# Fitting a nanobody to the active-site face of thioredoxin

A shallow protein surface poses a chemical problem: a binder must shield nonpolar groups from water without a deep pocket to enclose them, while satisfying any polar groups it buries. The target here is a bacterial thioredoxin, and the site is a patch of loops and helices around its active-site cysteines.

Target sequence: MVEVITEQNFDKVVMGADLPVLVDFYATWCGPCKQMAPVIEELSEDLEGKALFGKVNVDENINLAQRYKIMQVPTFLFVKDGKVMSRETGGISKEELAEELGVWL

Starting nanobody: DVQLVESGGGLVQPGGSLRLSCAASESVRITGPIAWYRQGPGEQRELVAVISYAGFMSYADSVKGRFTISRDNAKNMVYLLMSNLRPEDTAVYYCNRLNAEPWGQGTQVTVSS

In silico complex, binder last:
Amino acid sequence: MVEVITEQNFDKVVMGADLPVLVDFYATWCGPCKQMAPVIEELSEDLEGKALFGKVNVDENINLAQRYKIMQVPTFLFVKDGKVMSRETGGISKEELAEELGVWL
Amino acid sequence: DVQLVESGGGLVQPGGSLRLSCAASESVRITGPIAWYRQGPGEQRELVAVISYAGFMSYADSVKGRFTISRDNAKNMVYLLMSNLRPEDTAVYYCNRLNAEPWGQGTQVTVSS
């Protein structure tokens, strides 16, 4: 399950999480973002109980995107214990996402 | 009816750089996403890059890391900086509002030694 993240719930849901969180910053007009959406959903099912997954629409959450200096979509933030541990920009494979998340599990 | 005019094309050697410009009519500010497309000989037009009004960007895999789209909202201009050009980048380049018609004349980019 991929949770909808906004400026209103980001700190509670992402920064306050007890598990590692992958946050997908996307836009509705972004082709690579659309291709990644089913990949992220599948990974969220595979890692249920081990990691949390969220998505942020950058056009609806400009201040949040600016806070984390998101400029290109998609961008994936890997968050653990209230800290951004790494990020990836652009479409990447399910295997690459899983490998990077695995570092933080 | 907003007209977008492409410019800056030309002949360049492989490995070279070129900056394309996209200008809108003076009377209309474009507040939606603007895209660059290209169409090579005998090919269908393909999306190259998109930039939103707020400056968020997306790129086709074929140009990621080599092309940079940018936007100056005060001047109502959008640019495509093309670096490390290859012969397969040879095409007519078009700018337009995302998923919109009509198309402009385009600007020819030819990468050849």

Every structure and every change in binding described here is computed, not measured. Residues are numbered sequentially along each chain, not by an antibody scheme.

At the start, binder Pro33 in CDR1, Val50 and Ser52 in CDR2, and Leu98 in CDR3 gather around target Trp29. Binder residues 56 to 59, also in CDR2, supply the rest of the interface. Each step mutates the best design so far, called the incumbent.

## Step 1: Pro33 to Arg, Phe56 to Ser

Binder Pro33, which rests on target Trp29, becomes Arg. Binder Phe56, which lies against target Trp29, Val58, Ala65, Ile70 and Met71, becomes Ser. The variant ranks worse than the start.

The nanobody adopts a different pose. Its Arg33 forms a salt bridge with target Glu88, touches Ile92 and hydrogen-bonds to the backbone of Thr89 through Gly91, while its Ser56 hydrogen-bonds to target Glu96. These polar contacts apparently do not repay the lost nonpolar packing.

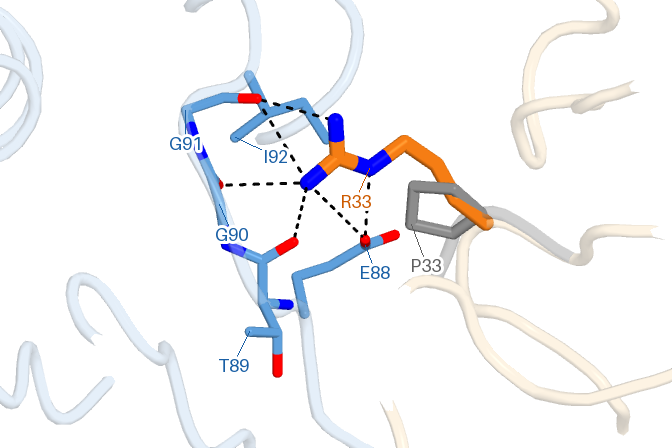
Pro33 to Arg near target Glu88 to Ile92, with the old binder laid onto the new pose, the old side chain gray, the new one orange and target residues blue. Dashes in these pictures mark polar contacts in a single prediction; some don't hold up in repeat predictions, and the text doesn't count them.

## Step 2: Arg29 to Pro, Ala100 to Gly

Binder Arg29 in CDR1 becomes Pro, and Ala100 in CDR3 becomes Gly; neither original residue has a lasting target contact. Predicted affinity rises, and this becomes the incumbent.

The new residues also make no lasting contact, although binder Ser58 now reaches target Trp29. Proline restricts a backbone and glycine frees it, so loop shape may be involved, but the contacts offer no firm explanation.

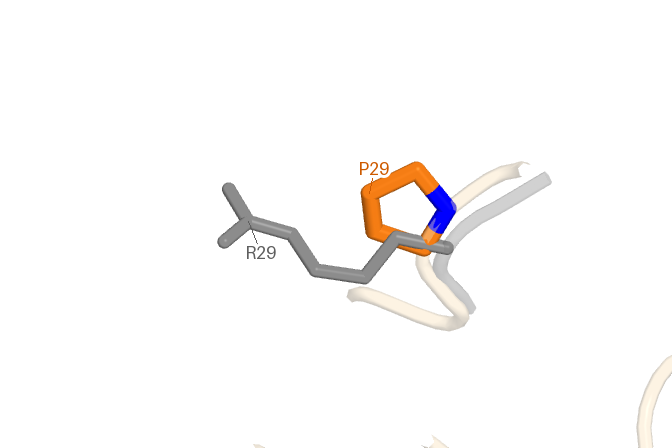
Arg29 to Pro, with no target residue near enough to draw.

## Step 3: Tyr59 to Phe, Asn99 to Asp

Binder Tyr59, which leans on target Gln72, becomes Phe, and binder Asn99, with no regular target partner, becomes Asp. The pair is predicted to stabilize the complex and is carried forward.

Phe59 keeps the Gln72 contact without the hydroxyl, and Asp99 remains unengaged. The unchanged contacts do not explain the gain.

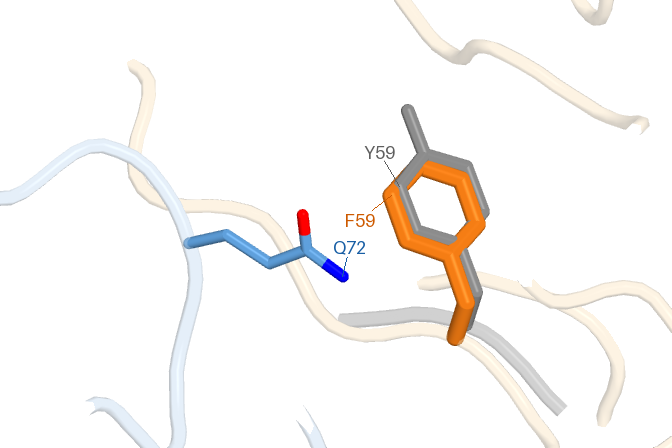
Tyr59 to Phe beside target Gln72.

## Step 4: Ser52 to Lys, Ser58 to Gly

Binder Ser52, against target Trp29, becomes Lys, and binder Ser58, against target Cys30, becomes Gly. Predicted affinity falls sharply.

No reliable pose emerges, so any reason is tentative. A long, charged lysine may crowd the tryptophan, while glycine removes a contacting side chain and may loosen the backbone.

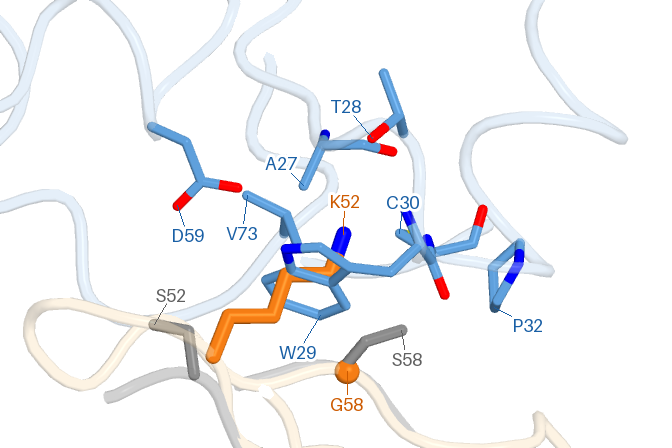
Ser52 to Lys and Ser58 to Gly, laid onto the earlier pose near target Trp29, Cys30 and Val73.

## Step 5: Phe56 to Arg, Leu98 to Phe

Arg replaces binder Phe56 on its nonpolar target patch, which here includes Ile62. Phe replaces binder Leu98, a neighbor of target Trp29. The result is inferior by the score.

The pose changes: binder Arg56 touches target Ile62 and hydrogen-bonds to the Glu60 backbone. Binder Phe98 takes over target Ala65 and Ile70 and pairs its backbone with that of Val73. This suggests that the patch accommodates a phenyl ring more readily than a charge.

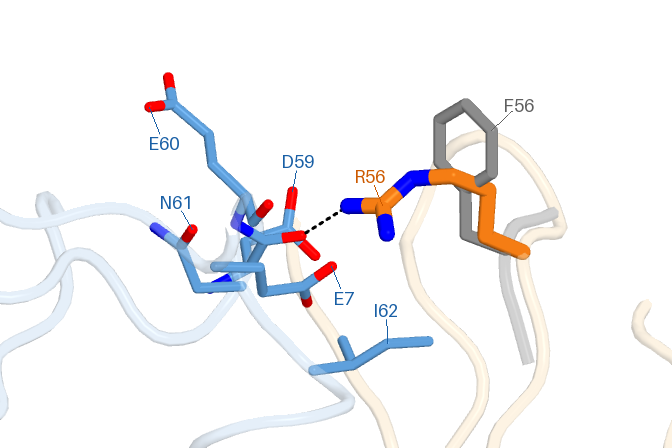
Phe56 to Arg near target Glu60 and Ile62, with the old binder laid onto the new pose.

## Step 6: Pro33 to Val, Met57 to Phe, Ser58 to Tyr

Binder Pro33, on target Trp29, becomes Val, and binder Ser58, on target Cys30, becomes Tyr. Phe replaces binder Met57, which touches target Met71 and makes backbone-to-backbone hydrogen bonds with Met71 and Val73. This design ranks higher and becomes the incumbent.

Val33 still meets Trp29. Phe57 preserves methionine's contacts and adds target Gln72, which binder Phe59 largely relinquishes. Tyr58 spreads across target Trp29, Cys30, Pro32 and Val73. The rings probably help by covering more surface, though this step cannot divide the credit.

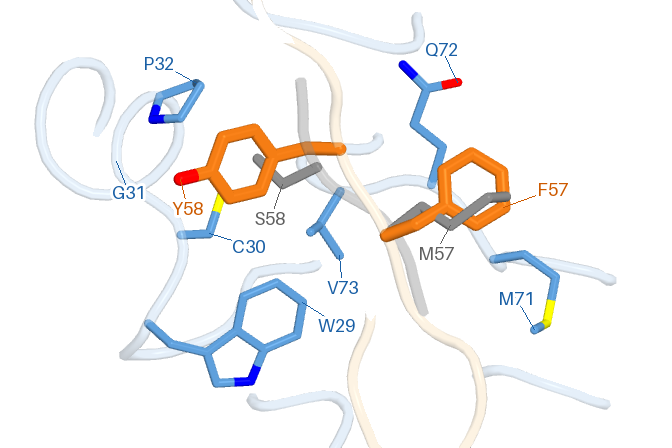
Met57 to Phe and Ser58 to Tyr against target Trp29 to Pro32 and Met71 to Val73.

## Step 7: Phe57 to Met, Tyr58 to Ser

Binder Phe57, on target Met71 and Gln72, reverts to Met. Binder Tyr58, on target Trp29, Cys30, Pro32 and Val73, reverts to Ser. The variant ranks far lower.

The backbone hydrogen bonds survive and binder Phe59 regains Gln72, but Met57 loses that contact and Ser58 reaches only Cys30. Since binder Val33 is still present, the previous gain seems to depend on one or both rings.

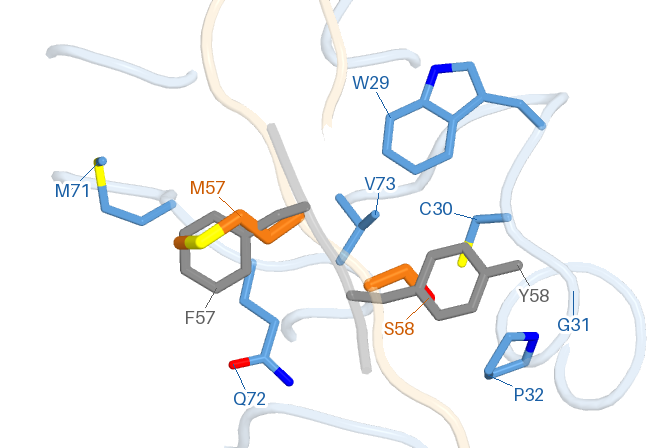
Phe57 to Met and Tyr58 to Ser beside target Cys30, Pro32, Met71 and Gln72.

## Step 8: Phe57 to Leu, Leu98 to Asn

Leu replaces binder Phe57 over target Met71 and Gln72, and Asn replaces binder Leu98, which now only grazes target Trp29. Together they are predicted to destabilize the complex greatly.

The nanobody cannot be placed with confidence. Leucine lacks the flat face of a ring, and asparagine brings polarity near the tryptophan; either could contribute.

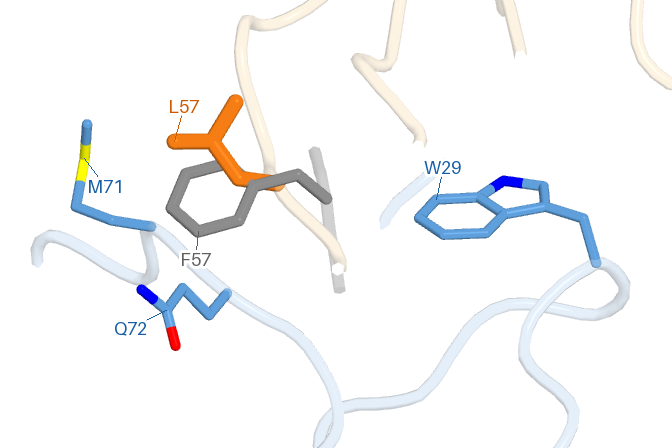
Phe57 to Leu with target Trp29, Met71 and Gln72.

## Step 9: Ser52 to Tyr, Phe56 to Leu, Phe57 to Ile

Binder Ser52, next to target Trp29, grows to Tyr. Binder Phe56, on the nonpolar patch, becomes Leu, and Phe57, on target Met71 and Gln72, becomes Ile. This combination ranks far worse.

Its pose is uncertain. Tyrosine may be too bulky for the space serine occupies, and the aliphatic replacements may cover less of the target than the rings do.

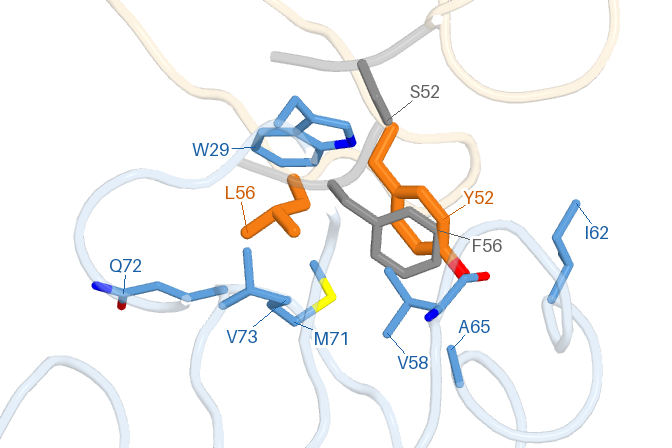
Phe56 to Leu and Ser52 to Tyr near target Trp29, Val58, Ala65 and Met71.

## Step 10: Phe57 to Tyr, Leu98 to Asp

Binder Phe57, against target Met71 and Gln72, gains a hydroxyl as Tyr. Binder Leu98, at the fringe of target Trp29, becomes Asp. Predicted affinity falls.

Tyr57 retains the packing and backbone hydrogen bonds, while Asp98 finds no lasting partner. The contacts explain little here, though a carboxylate near a nonpolar interface could be costly, as could the added hydroxyl.

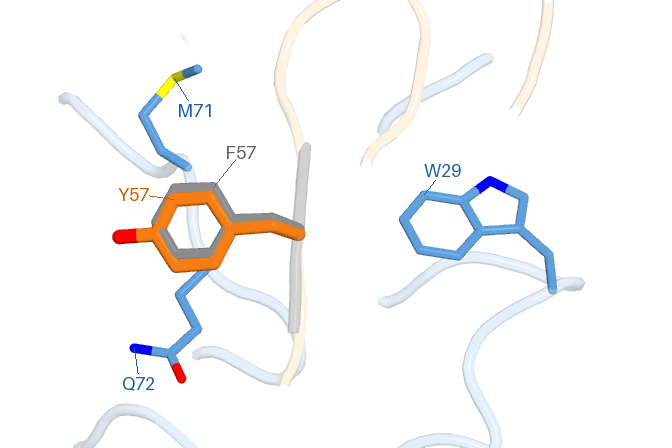
Phe57 to Tyr with target Trp29, Met71 and Gln72.

## Step 11: Gly55 to Lys, Phe56 to Met, Tyr58 to Ser

Binder Gly55, which brushes target Met71, becomes Lys. Met replaces binder Phe56 on the nonpolar patch, and Ser replaces binder Tyr58 over the active-site residues. By the score, the variant is far inferior.

Lys55 stays marginal, and Met56 keeps most of the patch but loses target Ala65. Ser58 gives up target Trp29 and Pro32, keeps Cys30 and Val73, and hydrogen-bonds to the Val73 backbone. Binder Lys64 also bonds to the backbone of target Gly91. Such bonds replace ones already made with water, so they probably return less than the lost packing.

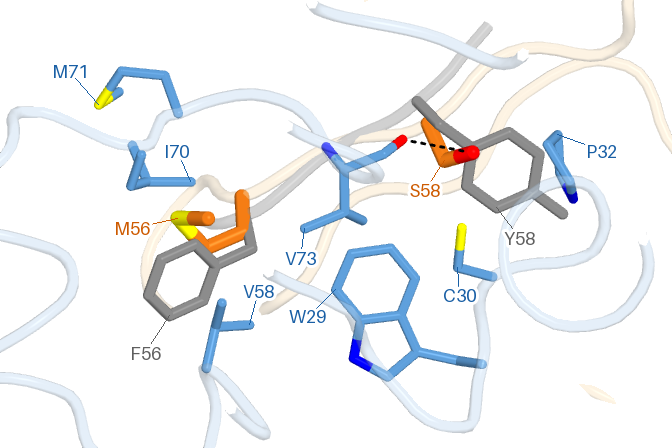
Phe56 to Met and Tyr58 to Ser among target Trp29, Pro32, Ile70 and Val73.

## Step 12: Tyr58 to Ser, Phe59 to Tyr

Binder Tyr58, covering target Trp29, Cys30, Pro32 and Val73, returns to Ser. Binder Phe59, only lightly against target Gln72, returns to Tyr. The design ranks lower than the incumbent.

Ser58 touches Cys30 and hydrogen-bonds to the Val73 backbone, and Tyr59 settles against Gln72. With binder Phe56 and Phe57 intact, the missing ring at 58 is the likeliest cause, although the mutation at 59 may contribute.

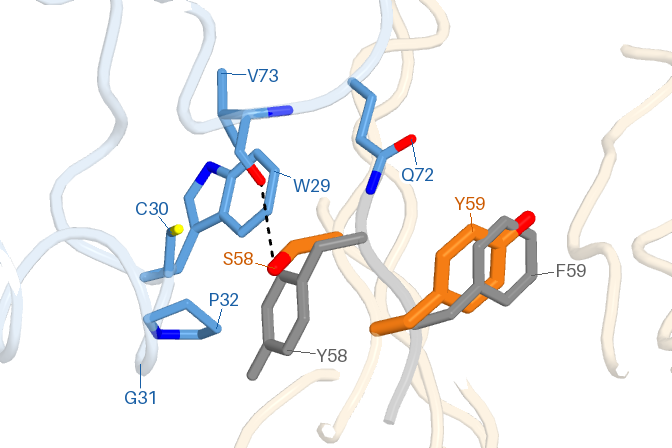
Tyr58 to Ser and Phe59 to Tyr near target Trp29 to Pro32, Gln72 and Val73.

## Step 13: Gly55 to Phe, Tyr58 to Ile

Phe replaces binder Gly55 at the edge of target Met71, and Ile replaces binder Tyr58 across the active site. A large fall in predicted affinity follows.

Phe55 gains no real contact for its bulk. Ile58 reaches target Trp29 and Val73 but misses Cys30 and Pro32, suggesting that shape matters as well as hydrophobicity. Losing glycine could also strain the CDR2 turn.

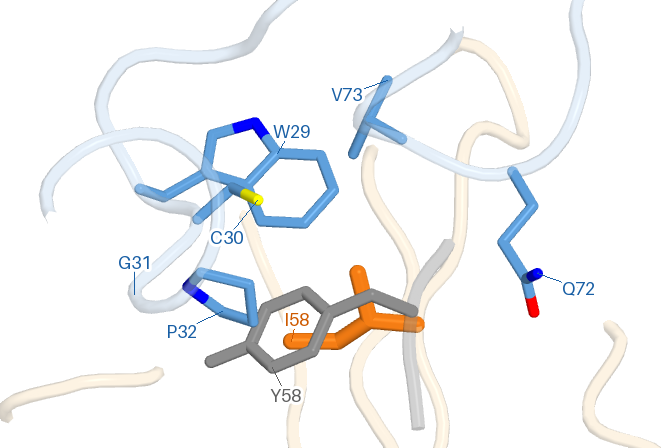
Tyr58 to Ile with target Trp29, Cys30, Pro32 and Val73.

## Step 14: Ala54 to Trp, Leu98 to Gly

Binder Ala54, which skims target Ile62 and Met71, becomes Trp. Binder Leu98, in faint contact with target Trp29, becomes Gly. The pair ranks much worse.

There is no dependable pose to inspect. Tryptophan may not fit at the rim, or glycine may remove support within the nanobody, since a residue with little target contact can still shape its own loop.

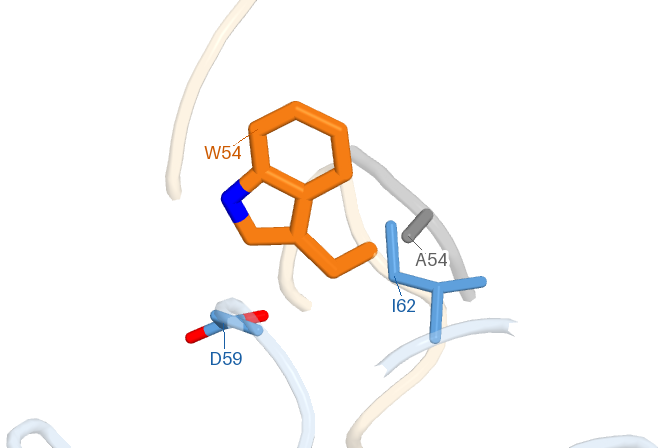
Ala54 to Trp, laid onto the earlier pose beside target Asp59 and Ile62.

## Step 15: Phe57 to Ile, Tyr58 to Ser, Phe59 to Tyr

Binder Phe57, on target Met71 and Gln72, becomes Ile. As in step 12, binder Tyr58 over the active site becomes Ser, and Phe59 near target Gln72 becomes Tyr. These mutations are predicted to destabilize the complex severely.

Ile57 keeps the backbone hydrogen bonds but loses the packing. Ser58 touches only target Cys30, and Tyr59 meets Gln72. The loss exceeds that of step 12, and only Ile57 distinguishes the two, so side-chain packing at 57 appears to matter in this background.

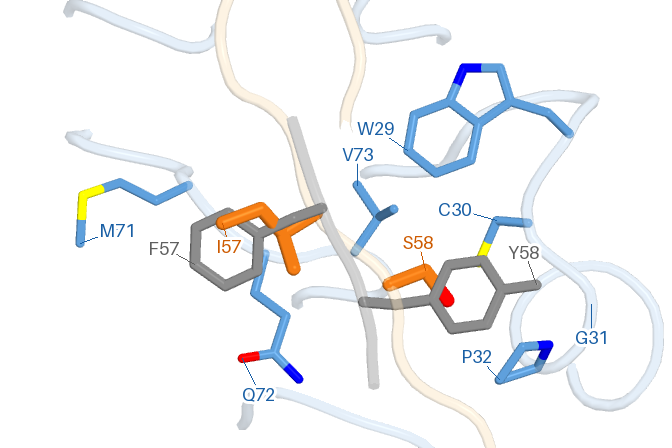
Phe57 to Ile and Tyr58 to Ser near target Trp29 to Pro32 and Met71 to Val73.

## Step 16: Phe56 to Ile, Phe59 to Gln

Binder Phe56, against target Trp29, Val58, Ala65, Ile70 and Met71, becomes Ile. Binder Phe59, just within reach of target Gln72, becomes Gln. Predicted affinity falls steeply.

Ile56 contacts only target Val58 and Gln72, and Gln59 has no lasting partner. The effect spreads: binder Ser52 and Tyr58 both lose target Trp29, and Tyr58 also loses Cys30. One reading is that the ring at 56 seats its neighbors, which a shorter, beta-branched side chain cannot do.

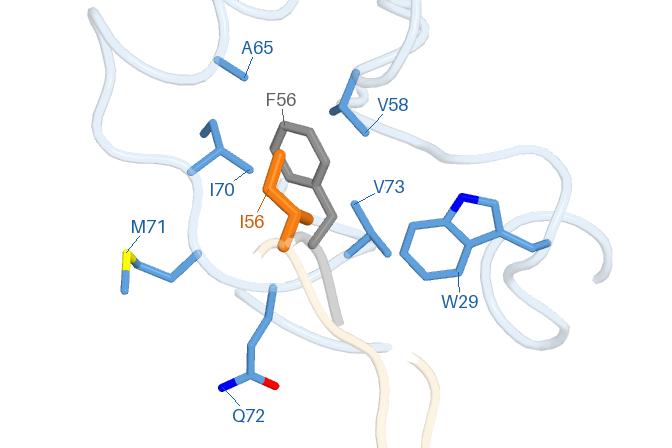
Phe56 to Ile among target Trp29, Val58, Ala65, Ile70 and Gln72.

## Step 17: Gly55 to Pro, Phe56 to Leu, Tyr58 to Phe

Binder Gly55, bordering target Met71, becomes Pro. Binder Phe56 on the nonpolar patch becomes Leu, and Tyr58 over the active site becomes Phe. The outcome is far inferior by the score.

No trustworthy pose results. Proline may distort the turn and leucine may underfill the patch, so this says little about whether the hydroxyl of Tyr58 matters.

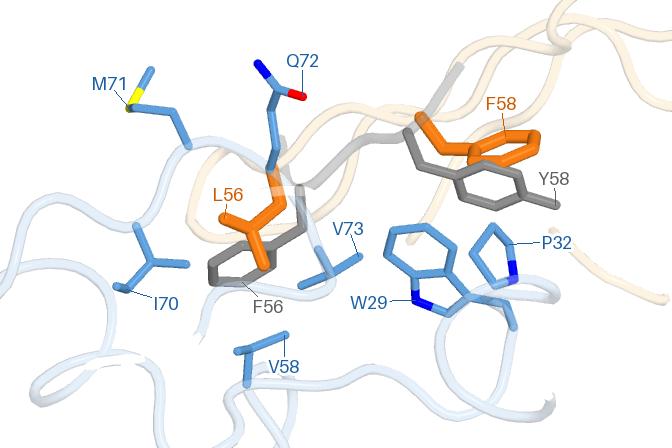
Phe56 to Leu and Tyr58 to Phe near target Trp29, Pro32, Val58 and Ile70.

## Step 18: Phe56 to Leu, Phe57 to Leu, Tyr58 to Asp

Leucines replace binder Phe56, on the nonpolar patch, and Phe57, on target Met71 and Gln72. Asp replaces binder Tyr58 on target Trp29, Cys30, Pro32 and Val73. The variant ranks far lower.

Its placement is unresolved. Plausibly, removing the rings sacrifices buried surface, while aspartate would have to shed water against residues that offer no countercharge.

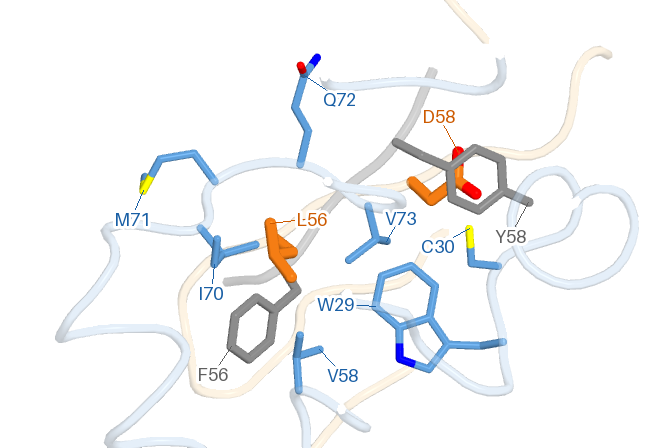
Phe56 to Leu and Tyr58 to Asp near target Trp29, Cys30, Ile70 and Val73.

## The resulting design

The incumbent from step 6 is the best overall and ranks far better than the start. It carries Arg29 to Pro, Pro33 to Val, Met57 to Phe, Ser58 to Tyr, Tyr59 to Phe, Asn99 to Asp and Ala100 to Gly, and its interface is predicted with confidence.

Final sequence: DVQLVESGGGLVQPGGSLRLSCAASESVPITGVIAWYRQGPGEQRELVAVISYAGFFYFADSVKGRFTISRDNAKNMVYLLMSNLRPEDTAVYYCNRLDGEPWGQGTQVTVSS

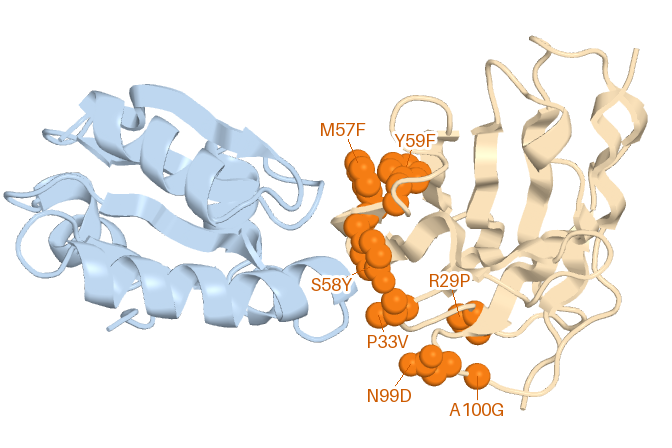
The final complex, with the target pale blue, the binder pale orange and side chains that differ from the start as orange spheres.

## What this target wants from a binder

The predictions favor an aromatic run at binder positions 56 to 58. Phe56 covers target Trp29, Val58, Ala65, Ile70 and Met71. Phe57 lies on target Met71 and Gln72 while its backbone hydrogen-bonds to Met71 and Val73. Tyr58 spans target Trp29, Cys30, Pro32 and Val73. Compact binder residues, Val33, Val50 and Ser52, complete the setting of the target's tryptophan.

The predictions disfavor trading those rings for aliphatic, small polar or charged side chains, even when new hydrogen bonds appear. Variants that enlarge binder Ser52, Ala54 or Gly55, or replace Leu98, also rank lower. Those mutations always come with others, so they are cautions and not firm rules. Above all, the predictions favor keeping the backbone pairing and covering the nonpolar surface on both sides of it with broad, flat rings.